The target is a DUF636 domain protein from Aspergillus, and the sequence shown may be only one domain of it. The binder is a nanobody of 120 residues. Structures and binding effects alike are computed here, so however plausible they look, they are predictions and not measurements. Residues are numbered sequentially along each chain, not by an antibody scheme.

Target: MVVGGCFCGNIRVEYNGEPIISALCHCYDCRKLTGTLFTYSFVVHKADLKITGSPKEVAKRADSGNHIKNYFCSDCGTPIYGHKITPSGTPEEITILRAGISTILSF

Starting design: QVKLQQSGGGLVQPGGSLRLSCAASESFTYLNLLGWYRQAPGNQRELVATINSKDLTHYADSVKGRFTISRDNAKNTVYLQMNNLEPGDTAVYYCNLPDHRRPLDYTNYWGQGTQVTVSS

Modelled complex:
Amino acid sequence: MVVGGCFCGNIRVEYNGEPIISALCHCYDCRKLTGTLFTYSFVVHKADLKITGSPKEVAKRADSGNHIKNYFCSDCGTPIYGHKITPSGTPEEITILRAGISTILSF
Amino acid sequence: QVKLQQSGGGLVQPGGSLRLSCAASESFTYLNLLGWYRQAPGNQRELVATINSKDLTHYADSVKGRFTISRDNAKNTVYLQMNNLEPGDTAVYYCNLPDHRRPLDYTNYWGQGTQVTVSS
């Protein structure tokens, strides 16, 4: 189980269960999104992810050509989660949760 | 560059069983996630099941208790055992191998699709 939220507390996150995987990324998009030299993220099923609050969306076409969307707290800037968009324009069910916002890890 | 070859579909009566197979052209042990999706006519492709490298599984609610995902790393193959099939399971089934070495900007490898038809 993962429990966490943004710096100001306006957004809260709960993921029920064990993340599918965890992964590091050093790409420039991740560095610019977070202001760090790498990101550490949980790959999770969207169906088990609960978001409380209203994160703001930012969209970009990645270097690969994929359409990606990231979500952050508009009040404090904390990056929360992201997902890839299918060619038909819907979010992929597999979702990337920023592990650094967690305050409780129990799995 | 990973290629996925599917087999095992067909026509079955309600209550019947089928096993789908998906063979990868190379080892997928460096990849931590394997999955099955399905798409019925007029619908969007939906997730059916996933399995990670530690055998952690996830199932869509509509198939829980009836379908089982499994893998055989020696054969580079992922399976979907489908039991107690219903007409609502009629769809083209796709195996999926997402390469999460880039966690968000990942490459999907898809099988060619396998038709499963459950006649009433």
């Amino acid at each position: 189980m993962v429990v966490g939220g943004c710096f100001c507390g306006n957004i809260r996150v709960e993921y029920n269960g064990e993340p599918i995987i965890s992964a590091l990324c050093h790409c420039y998009d991740c560095r610019k999104l977070t202001g760090t030299l790498f990101t550490y993220s949980f790959v999770v099923h969207k169906a088990d992810l609960k978001i409380t609050g209203s994160p703001k969306e930012v969209a970009k076409r990645a270097d690969s050509g994929n359409h990606i969307k990231n979500y952050f707290c508009s009040d404090c800037g904390t990056p929360i989660y992201g997902h890839k968009i299918t060619p038909s324009g819907t979010p992929e069910e597999i979702t990337i949760l920023r592990a650094g916002i967690s305050t409780i890890l129990s799995f | 560059q990973v290629k996925l070859q599917q087999s095992g579909g067909g026509l079955v009566q309600p209550g019947g069983s089928l096993r789908l197979s998906c063979a990868a052209s190379e080892s997928f042990t460096y990849l931590n996630l394997l999955g099955w999706y399905r798409q019925a006519p007029g619908n969007q492709r939906e997730l059916v099941a996933t399995i990670n490298s530690k055998d952690l599984t996830h199932y869509a609610d509509s198939v829980k208790g009836r379908f089982t995902i499994s893998r055989d790393n020696a054969k580079n193959t992922v399976y979907l055992q489908m039991n107690n099939l219903e007409p609502g399971d009629t769809a083209v089934y796709y195996c999926n191998l997402p390469d999460h070495r880039r966690p968000l900007d990942y490459t999907n490898y898809w099988g060619q699709g396998t038709q499963v038809t459950v006649s009433s």

The starting design is modelled against a largely β-strand face of the target, with helix and loop residues around it. CDR3 supplies much of the contact. The binder's His100 lies against the target's Ile21 and Val43, Pro103 against Ala23, Cys25 and Ile96, and Leu104 against Ile68, Gly82, His83 and Ile96. Asp105 hydrogen-bonds to Ser64 and Asn66, while Tyr106 and Asn108 both hydrogen-bond to Glu92. From CDR2, Asn52 hydrogen-bonds to the backbone of Ile20, Thr50 and His58 meet His45, and Leu56 rests on Glu18. CDR1 adds Leu33, beside Ile20, and the framework adds Gln44 at Thr90 and Leu47 at Glu93. Each design below is one change, or a pair, made to the running best.

## Design 1: H100F

Binding of the target by this binder after H100F, a CDR3 substitution, is predicted to improve. The design becomes the running best.

His100 sits against the target's Ile21 and Val43. Phe100 keeps both neighbors and adds Ile94. A likely reason is that a nonpolar aromatic ring suits this cluster of aliphatic side chains better than the more polar imidazole. Elsewhere, the binder's Lys54 gains a salt bridge with Glu18, and Leu104 exchanges His83 for Asn70. Tyr106 loses its backbone hydrogen bond to Asn66 but keeps the one to Lys84.

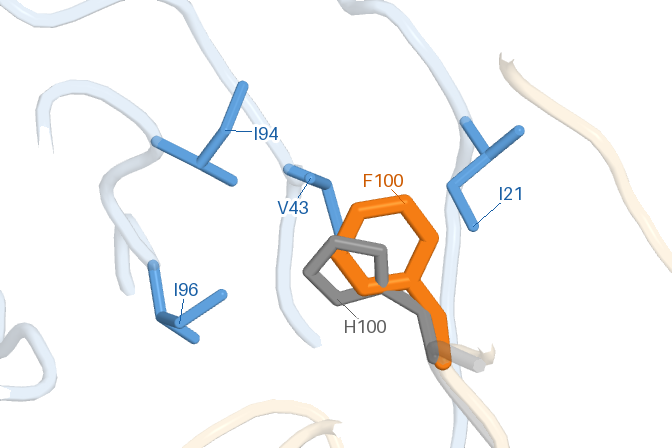
Close-up of H100F, with the old side chain in gray, the new one in orange and the target's Ile21, Val43, Ile94 and Ile96 in blue. Each close-up shows one of several predicted models, with close polar atoms joined by dashes; the text goes by what most predictions agree on, which may be fewer bonds.

## Design 2: N32D

When introduced into this binder, N32D, in CDR1, is predicted to impair binding to the target. The running best stays as it was.

Asn32 lies against the target's Ile21, and Asp32 keeps only a marginal contact there. Carboxylate and amide are similar in size, but neither is a natural partner for an aliphatic side chain, so the exchange probably has little to offer. The model also loses the salt bridge between Lys54 and Glu18 and the contact between Pro103 and Ala23. Whether those losses drive the result is unclear.

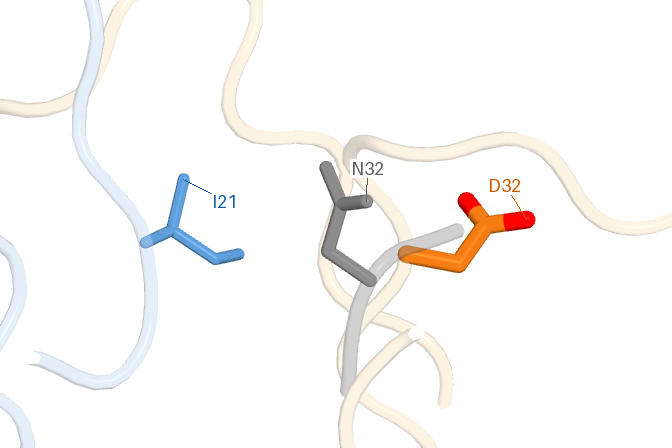
Close-up of N32D beside the target's Ile21.

## Design 3: D105M

Assuming the binder acquires D105M, in CDR3, the complex with the target is predicted to be far less stable. The substitution is not kept.

Asp105 hydrogen-bonds to the target's Ser64 and Asn66 and also touches Ala62. Met105 gives up all three and leans on Ile68 instead. The probable cause is lost polarity, since a methionine side chain cannot replace a carboxylate's hydrogen bonds to these two residues. Nearby, Leu104 gains Cys30 but loses Asn70 and Gly82, and Tyr106 no longer lies against Glu92.

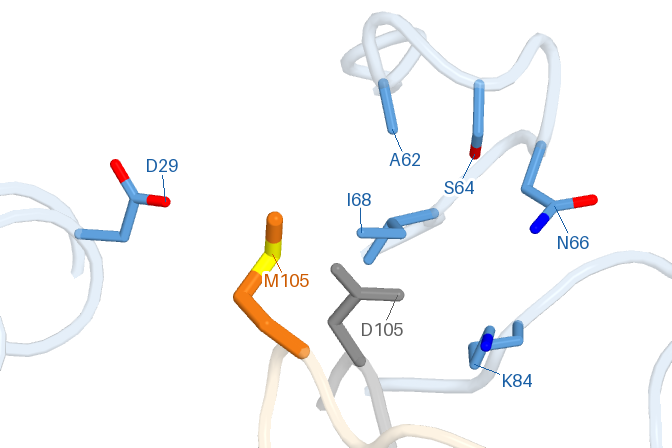
Close-up of D105M with the target's Asp29, Ala62, Ser64, Asn66, Ile68 and Lys84.

## Design 4: L104V/Y106L

L104V/Y106L, two substitutions in CDR3, are predicted to render the binder far less potent at binding the target than the running best, which therefore stands.

Leu104 touches the target's Asn70, Gly82 and Ile96. Tyr106 does more: it lies along Lys84, Glu92 and Ile94, hydrogen-bonds to Glu92, and makes a backbone hydrogen bond to Lys84. Neither replacement can be placed with confidence in the model. Both side chains are smaller, and leucine lacks tyrosine's hydroxyl, which may explain part of the loss. Because the changes came together, the damage cannot be divided between them.

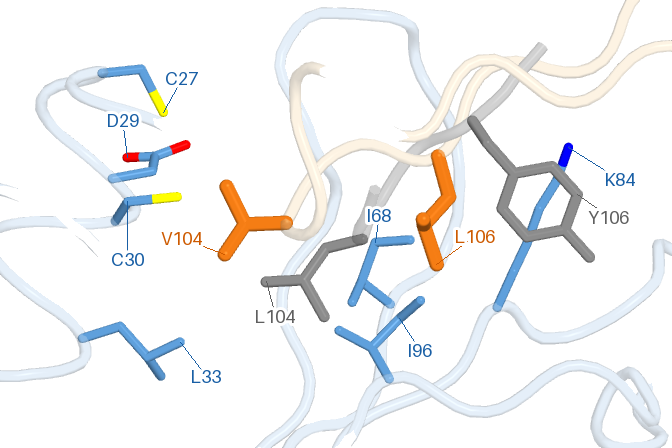
Close-up of L104V/Y106L with the target's Cys27, Asp29, Cys30, Leu33, Ile68, Lys84 and Ile96.

## Design 5: Y106V

With Y106V installed, the binder is expected to prove an inferior one. The running best is unchanged.

This substitution tests position 106 alone. Val106 keeps the backbone hydrogen bond to the target's Lys84, as a backbone contact can survive a change of side chain. It loses the packing against Lys84, Glu92 and Ile94, and the hydrogen bond to Glu92. Valine has neither the aromatic ring nor the hydroxyl, so losing those contributions is the likely reason. The salt bridge between Lys54 and Glu18 also disappears.

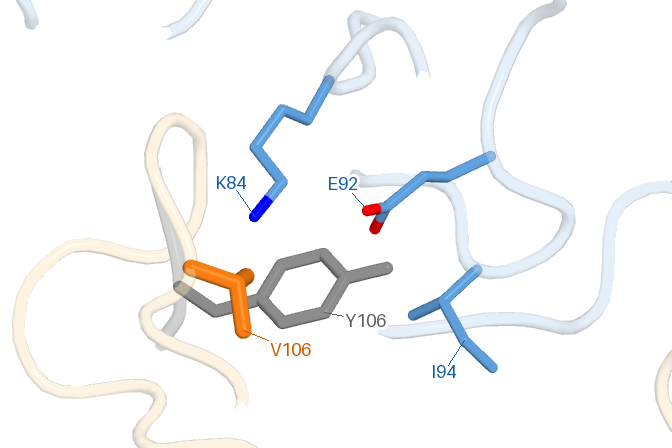
Close-up of Y106V with the target's Lys84, Glu92 and Ile94.

## Design 6: N52Q

Binding of the target by this binder after N52Q, in CDR2, is predicted to deteriorate sharply. The substitution is dropped.

Asn52 uses its side chain to hydrogen-bond to the backbone of the target's Ile20. Glutamine carries the same amide on a longer side chain, yet the model finds no reliable position for it. The extra length is the plausible culprit, as the chemical group itself has not changed.

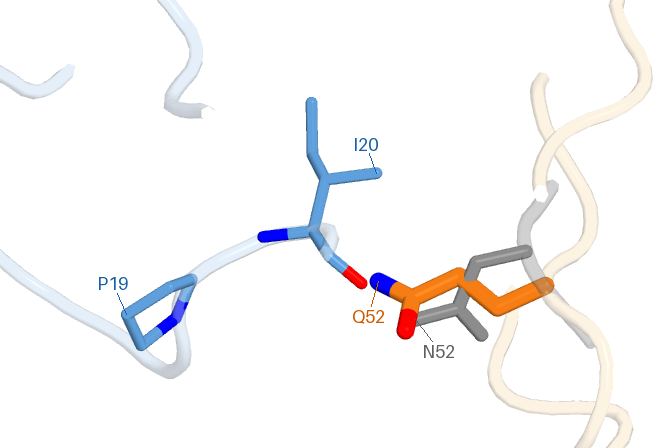
Close-up of N52Q with the target's Pro19 and Ile20.

## Design 7: L56G/P103E

When introduced into this binder, L56G/P103E, one substitution in CDR2 and one in CDR3, are predicted to impair binding to the target. Neither is carried forward.

Leu56 rests on the target's Glu18, and Gly56, with no side chain, makes no lasting contact. Pro103 touches Ala23, Cys25 and Ile96. Glu103 retains all three, reaches Ser41 as well, hydrogen-bonds to Thr39 and Ser41, and forms a salt bridge with Arg98. Leu104 also trades Asn70 for His83. On contacts alone, position 103 seems to gain, so they do not explain the result, and the pair cannot show which substitution is responsible.

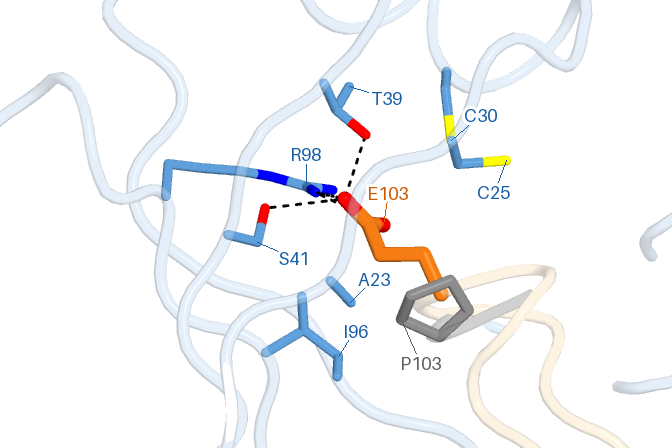
Close-up of P103E with the target's Ala23, Cys25, Cys30, Thr39, Ser41, Ile96 and Arg98.

## Design 8: P103A

Assuming the binder acquires P103A, in CDR3, the complex with the target is predicted to be less stable. The running best holds.

Of Pro103's three neighbors on the target, Ala23, Cys25 and Ile96, Ala103 keeps only Cys25. Alanine is nonpolar too, but smaller, so reduced contact surface is a reasonable explanation. Leu104 again swaps Asn70 for His83.

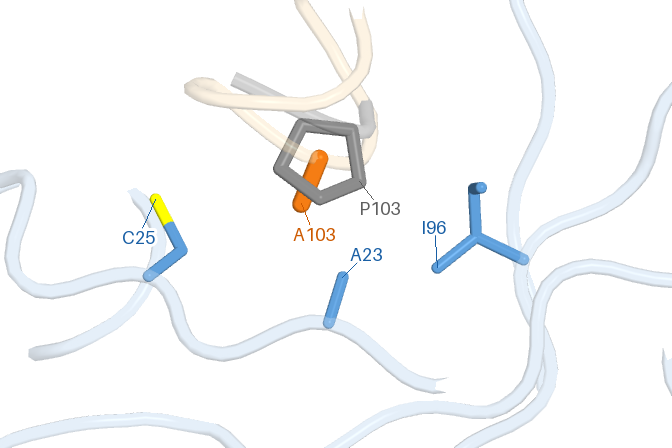
Close-up of P103A with the target's Ala23, Cys25 and Ile96.

## Design 9: H58Y/R101T

H58Y/R101T, in CDR2 and CDR3, are predicted to render the binder more potent at binding the target than the running best. Both are kept, and this design takes over as the running best.

His58 sits against the target's His45. Tyr58 keeps that contact and adds Ala47, perhaps because its ring is larger. Arg101 has only a marginal contact with Leu24, and Thr101 is scarcely closer, grazing Leu24 and Cys25. Around them, Phe100 gains Ile96, Arg102 gains Cys25 and Pro103 gains Ser41. In exchange, Lys54 loses its salt bridge with Glu18, and Leu104 leaves Asn70 and Gly82. Tyr58 has the clearer new contact, but the pair does not isolate its effect.

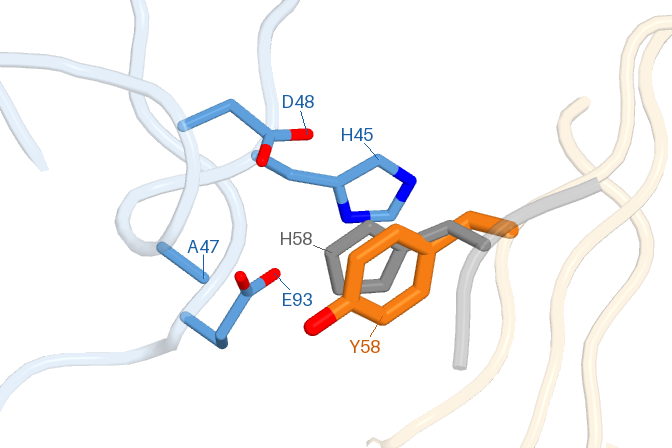
Close-up of H58Y with the target's His45, Ala47, Asp48 and Glu93.

## Design 10: T29S

With T29S installed, in CDR1, the binder is expected to prove an equivalent one. The substitution is not carried forward.

Neither Thr29 nor Ser29 makes a steady contact with the target. The two differ by one methyl group and both keep a hydroxyl, so a small change away from the interface plausibly leaves binding alone.

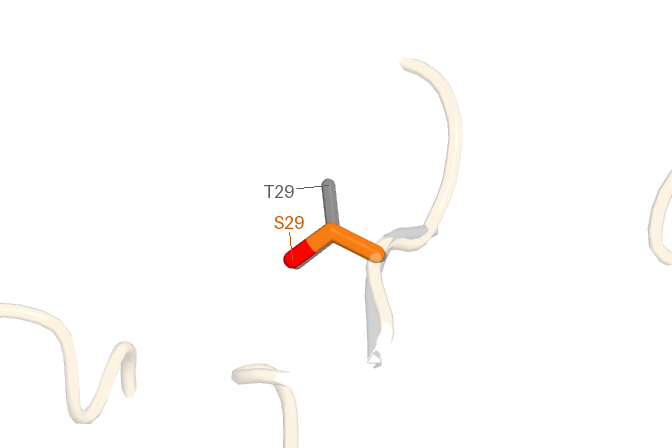
Close-up of T29S, with no target residue near enough to be drawn.

## Design 11: R102P

Binding of the target by this binder after R102P, in CDR3, is predicted to deteriorate. The running best remains in place.

Arg102 lies against the target's Cys25, while Pro102 only grazes it. Proline is much shorter than arginine, which probably accounts for the weaker contact. Leu104 shifts as well, gaining Ile68, Gly82 and His83 but losing Asp29 and Cys30, and Pro103 loses Ser41.

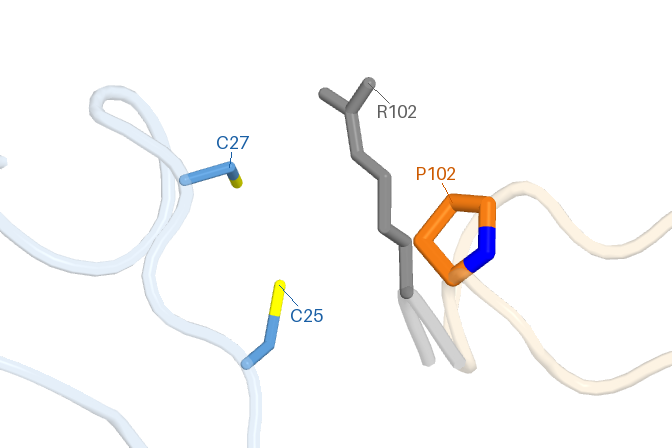
Close-up of R102P with the target's Cys25 and Cys27.

## Design 12: N32D

When introduced into this binder, N32D is predicted to have next to no effect on binding to the target. The running best keeps Asn32.

This CDR1 substitution was also made in Design 2, but now it joins Tyr58 and Thr101. Here Asn32 has only a slight contact with the target's Ile21, and Asp32 settles against it more fully. Gln44 gains a hydrogen bond to Thr90, and Leu104 gains Asn70 and Gly82. Against that, Phe100 loses Ile96, Arg102 loses Cys25 and Pro103 loses Ser41. These gains and losses may roughly cancel. The effect of Asp32 evidently depends on the rest of the binder.

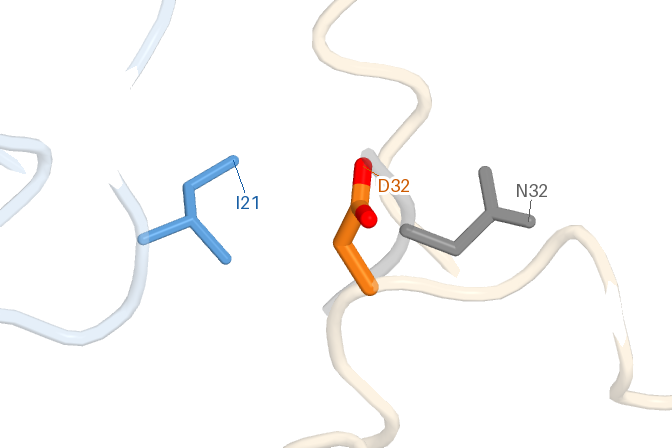
Close-up of N32D beside the target's Ile21, in the binder that carries Tyr58 and Thr101.

## Design 13: P98G

Assuming the binder acquires P98G, near the start of CDR3, the complex with the target is predicted to be more stable. The design becomes the running best.

Neither Pro98 nor Gly98 makes a steady contact with the target, and no other contact changes. The contacts therefore do not explain the gain. Glycine allows the backbone more freedom than proline, which might help the loop settle, but nothing in the model confirms it.

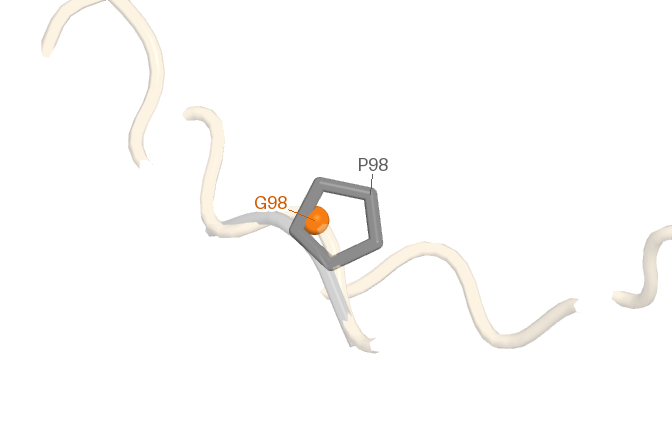
Close-up of P98G, with no target residue near enough to be drawn.

## Design 14: L31Y/L104F

L31Y/L104F, in CDR1 and CDR3, are predicted to render the binder far less potent at binding the target than the running best. Both are rejected.

Leu31 lightly touches the target's Ile21, Ser22 and Ala23, and Tyr31 has no lasting contact. Leu104 sits against Asp29, Cys30 and Leu33. Phe104 keeps the last two and adds Thr39 and Arg98. Asn32 gains Ile21, Pro103 gains Ile96, and Tyr106 gains a side-chain hydrogen bond to the backbone of Lys84. Leu56, however, loses Glu18, Tyr58 loses Ala47 and Asp105 loses Ala62. The larger rings may disturb their surroundings, but the pair leaves open which one matters.

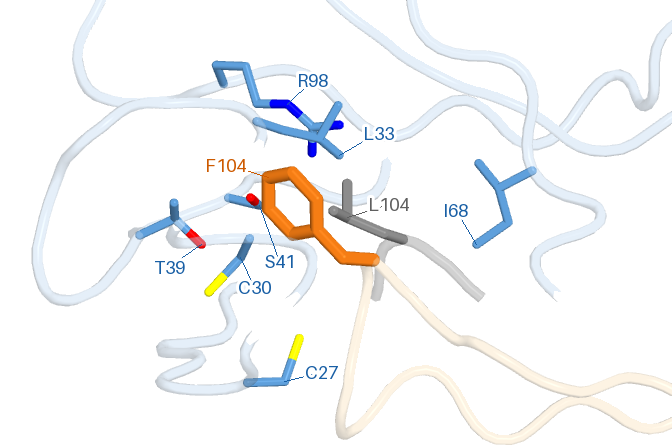
Close-up of L104F with the target's Cys27, Cys30, Leu33, Thr39, Ser41, Ile68 and Arg98.

## Design 15: N52L

With N52L installed, in CDR2, the binder is expected to prove a far inferior one. Asn52 stays.

Leu52 touches the target's Ile20 and Ile21 but loses the hydrogen bond to the backbone of Ile20. Leucine has no polar group with which to replace it, and the added nonpolar contact apparently does not compensate. Leu56 moves from Glu18 to Ile20, Leu33 loses Ile94, and Tyr58 loses Ala47.

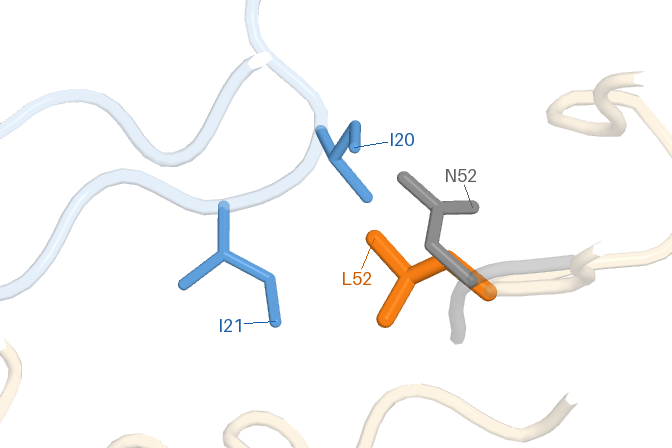
Close-up of N52L with the target's Ile20 and Ile21.

## Design 16: L104E

Binding of the target by this binder after L104E, in CDR3, is predicted to remain comparable. The running best keeps Leu104.

Leu104 rests on the target's Asp29, Cys30 and Leu33. Glu104 keeps Cys30 and Leu33, hydrogen-bonds to Ser41 and forms a salt bridge with Arg98, while Asp105 gains Ile68. The attraction between opposite charges may offset the loss of nonpolar surface.

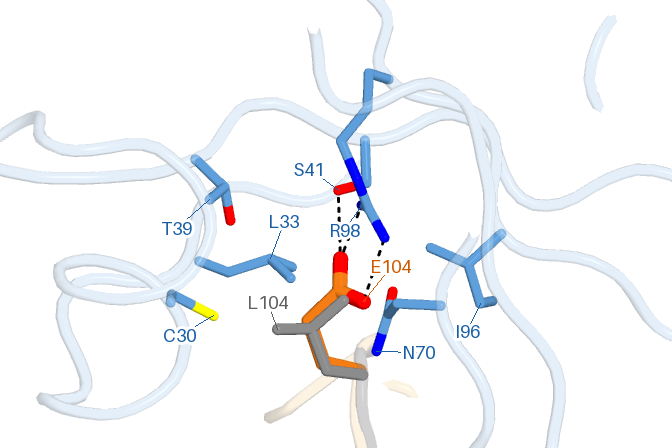
Close-up of L104E with the target's Cys30, Leu33, Thr39, Ser41, Asn70, Ile96 and Arg98.

## The best design and what the target wants

The overall best is Design 13, which carries H100F, H58Y, R101T and P98G. It is predicted to bind far better than the starting design.

Final design: QVKLQQSGGGLVQPGGSLRLSCAASESFTYLNLLGWYRQAPGNQRELVATINSKDLTYYADSVKGRFTISRDNAKNTVYLQMNNLEPGDTAVYYCNLGDFTRPLDYTNYWGQGTQVTVSS

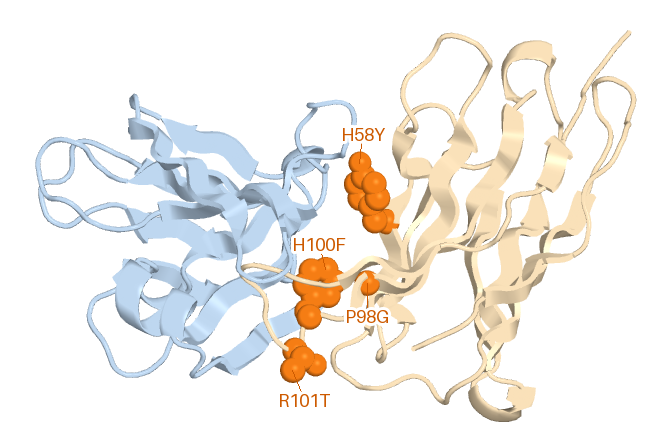
The whole final complex, with the target in pale blue, the binder in pale orange and the side chains that differ from the start as orange spheres.

The predictions favor a binder that holds the target's polar groups precisely and covers its nonpolar strand residues closely. Position 52 wants asparagine: both a longer amide and a nonpolar side chain cost heavily. Position 105 wants a side chain that can hydrogen-bond to Ser64 and Asn66, as aspartate does, and methionine is a poor substitute. Position 106 favors tyrosine, whose ring and hydroxyl serve Lys84, Glu92 and Ile94; valine does worse, and leucine fared badly alongside a change at 104.

Position 100 favors a nonpolar aromatic ring among Ile21, Val43 and Ile94. Position 103 favors proline over the smaller alanine, while glutamate there remains unresolved because it was tried only with L56G. Position 102 favors arginine over proline. Tyrosine at 58 looks promising, though it arrived together with R101T. Position 104 tolerates leucine or glutamate, and the poor results with valine and phenylalanine both came in pairs. Aspartate at 32 offers no gain and, in one background, a loss.

What to avoid, then, is giving up a hydrogen bond for nonpolar contact at 52 or 105, or trimming side chains that fill space at 103 and 106. Contacts are not the whole story, though: P98G is predicted to help without touching the target at all.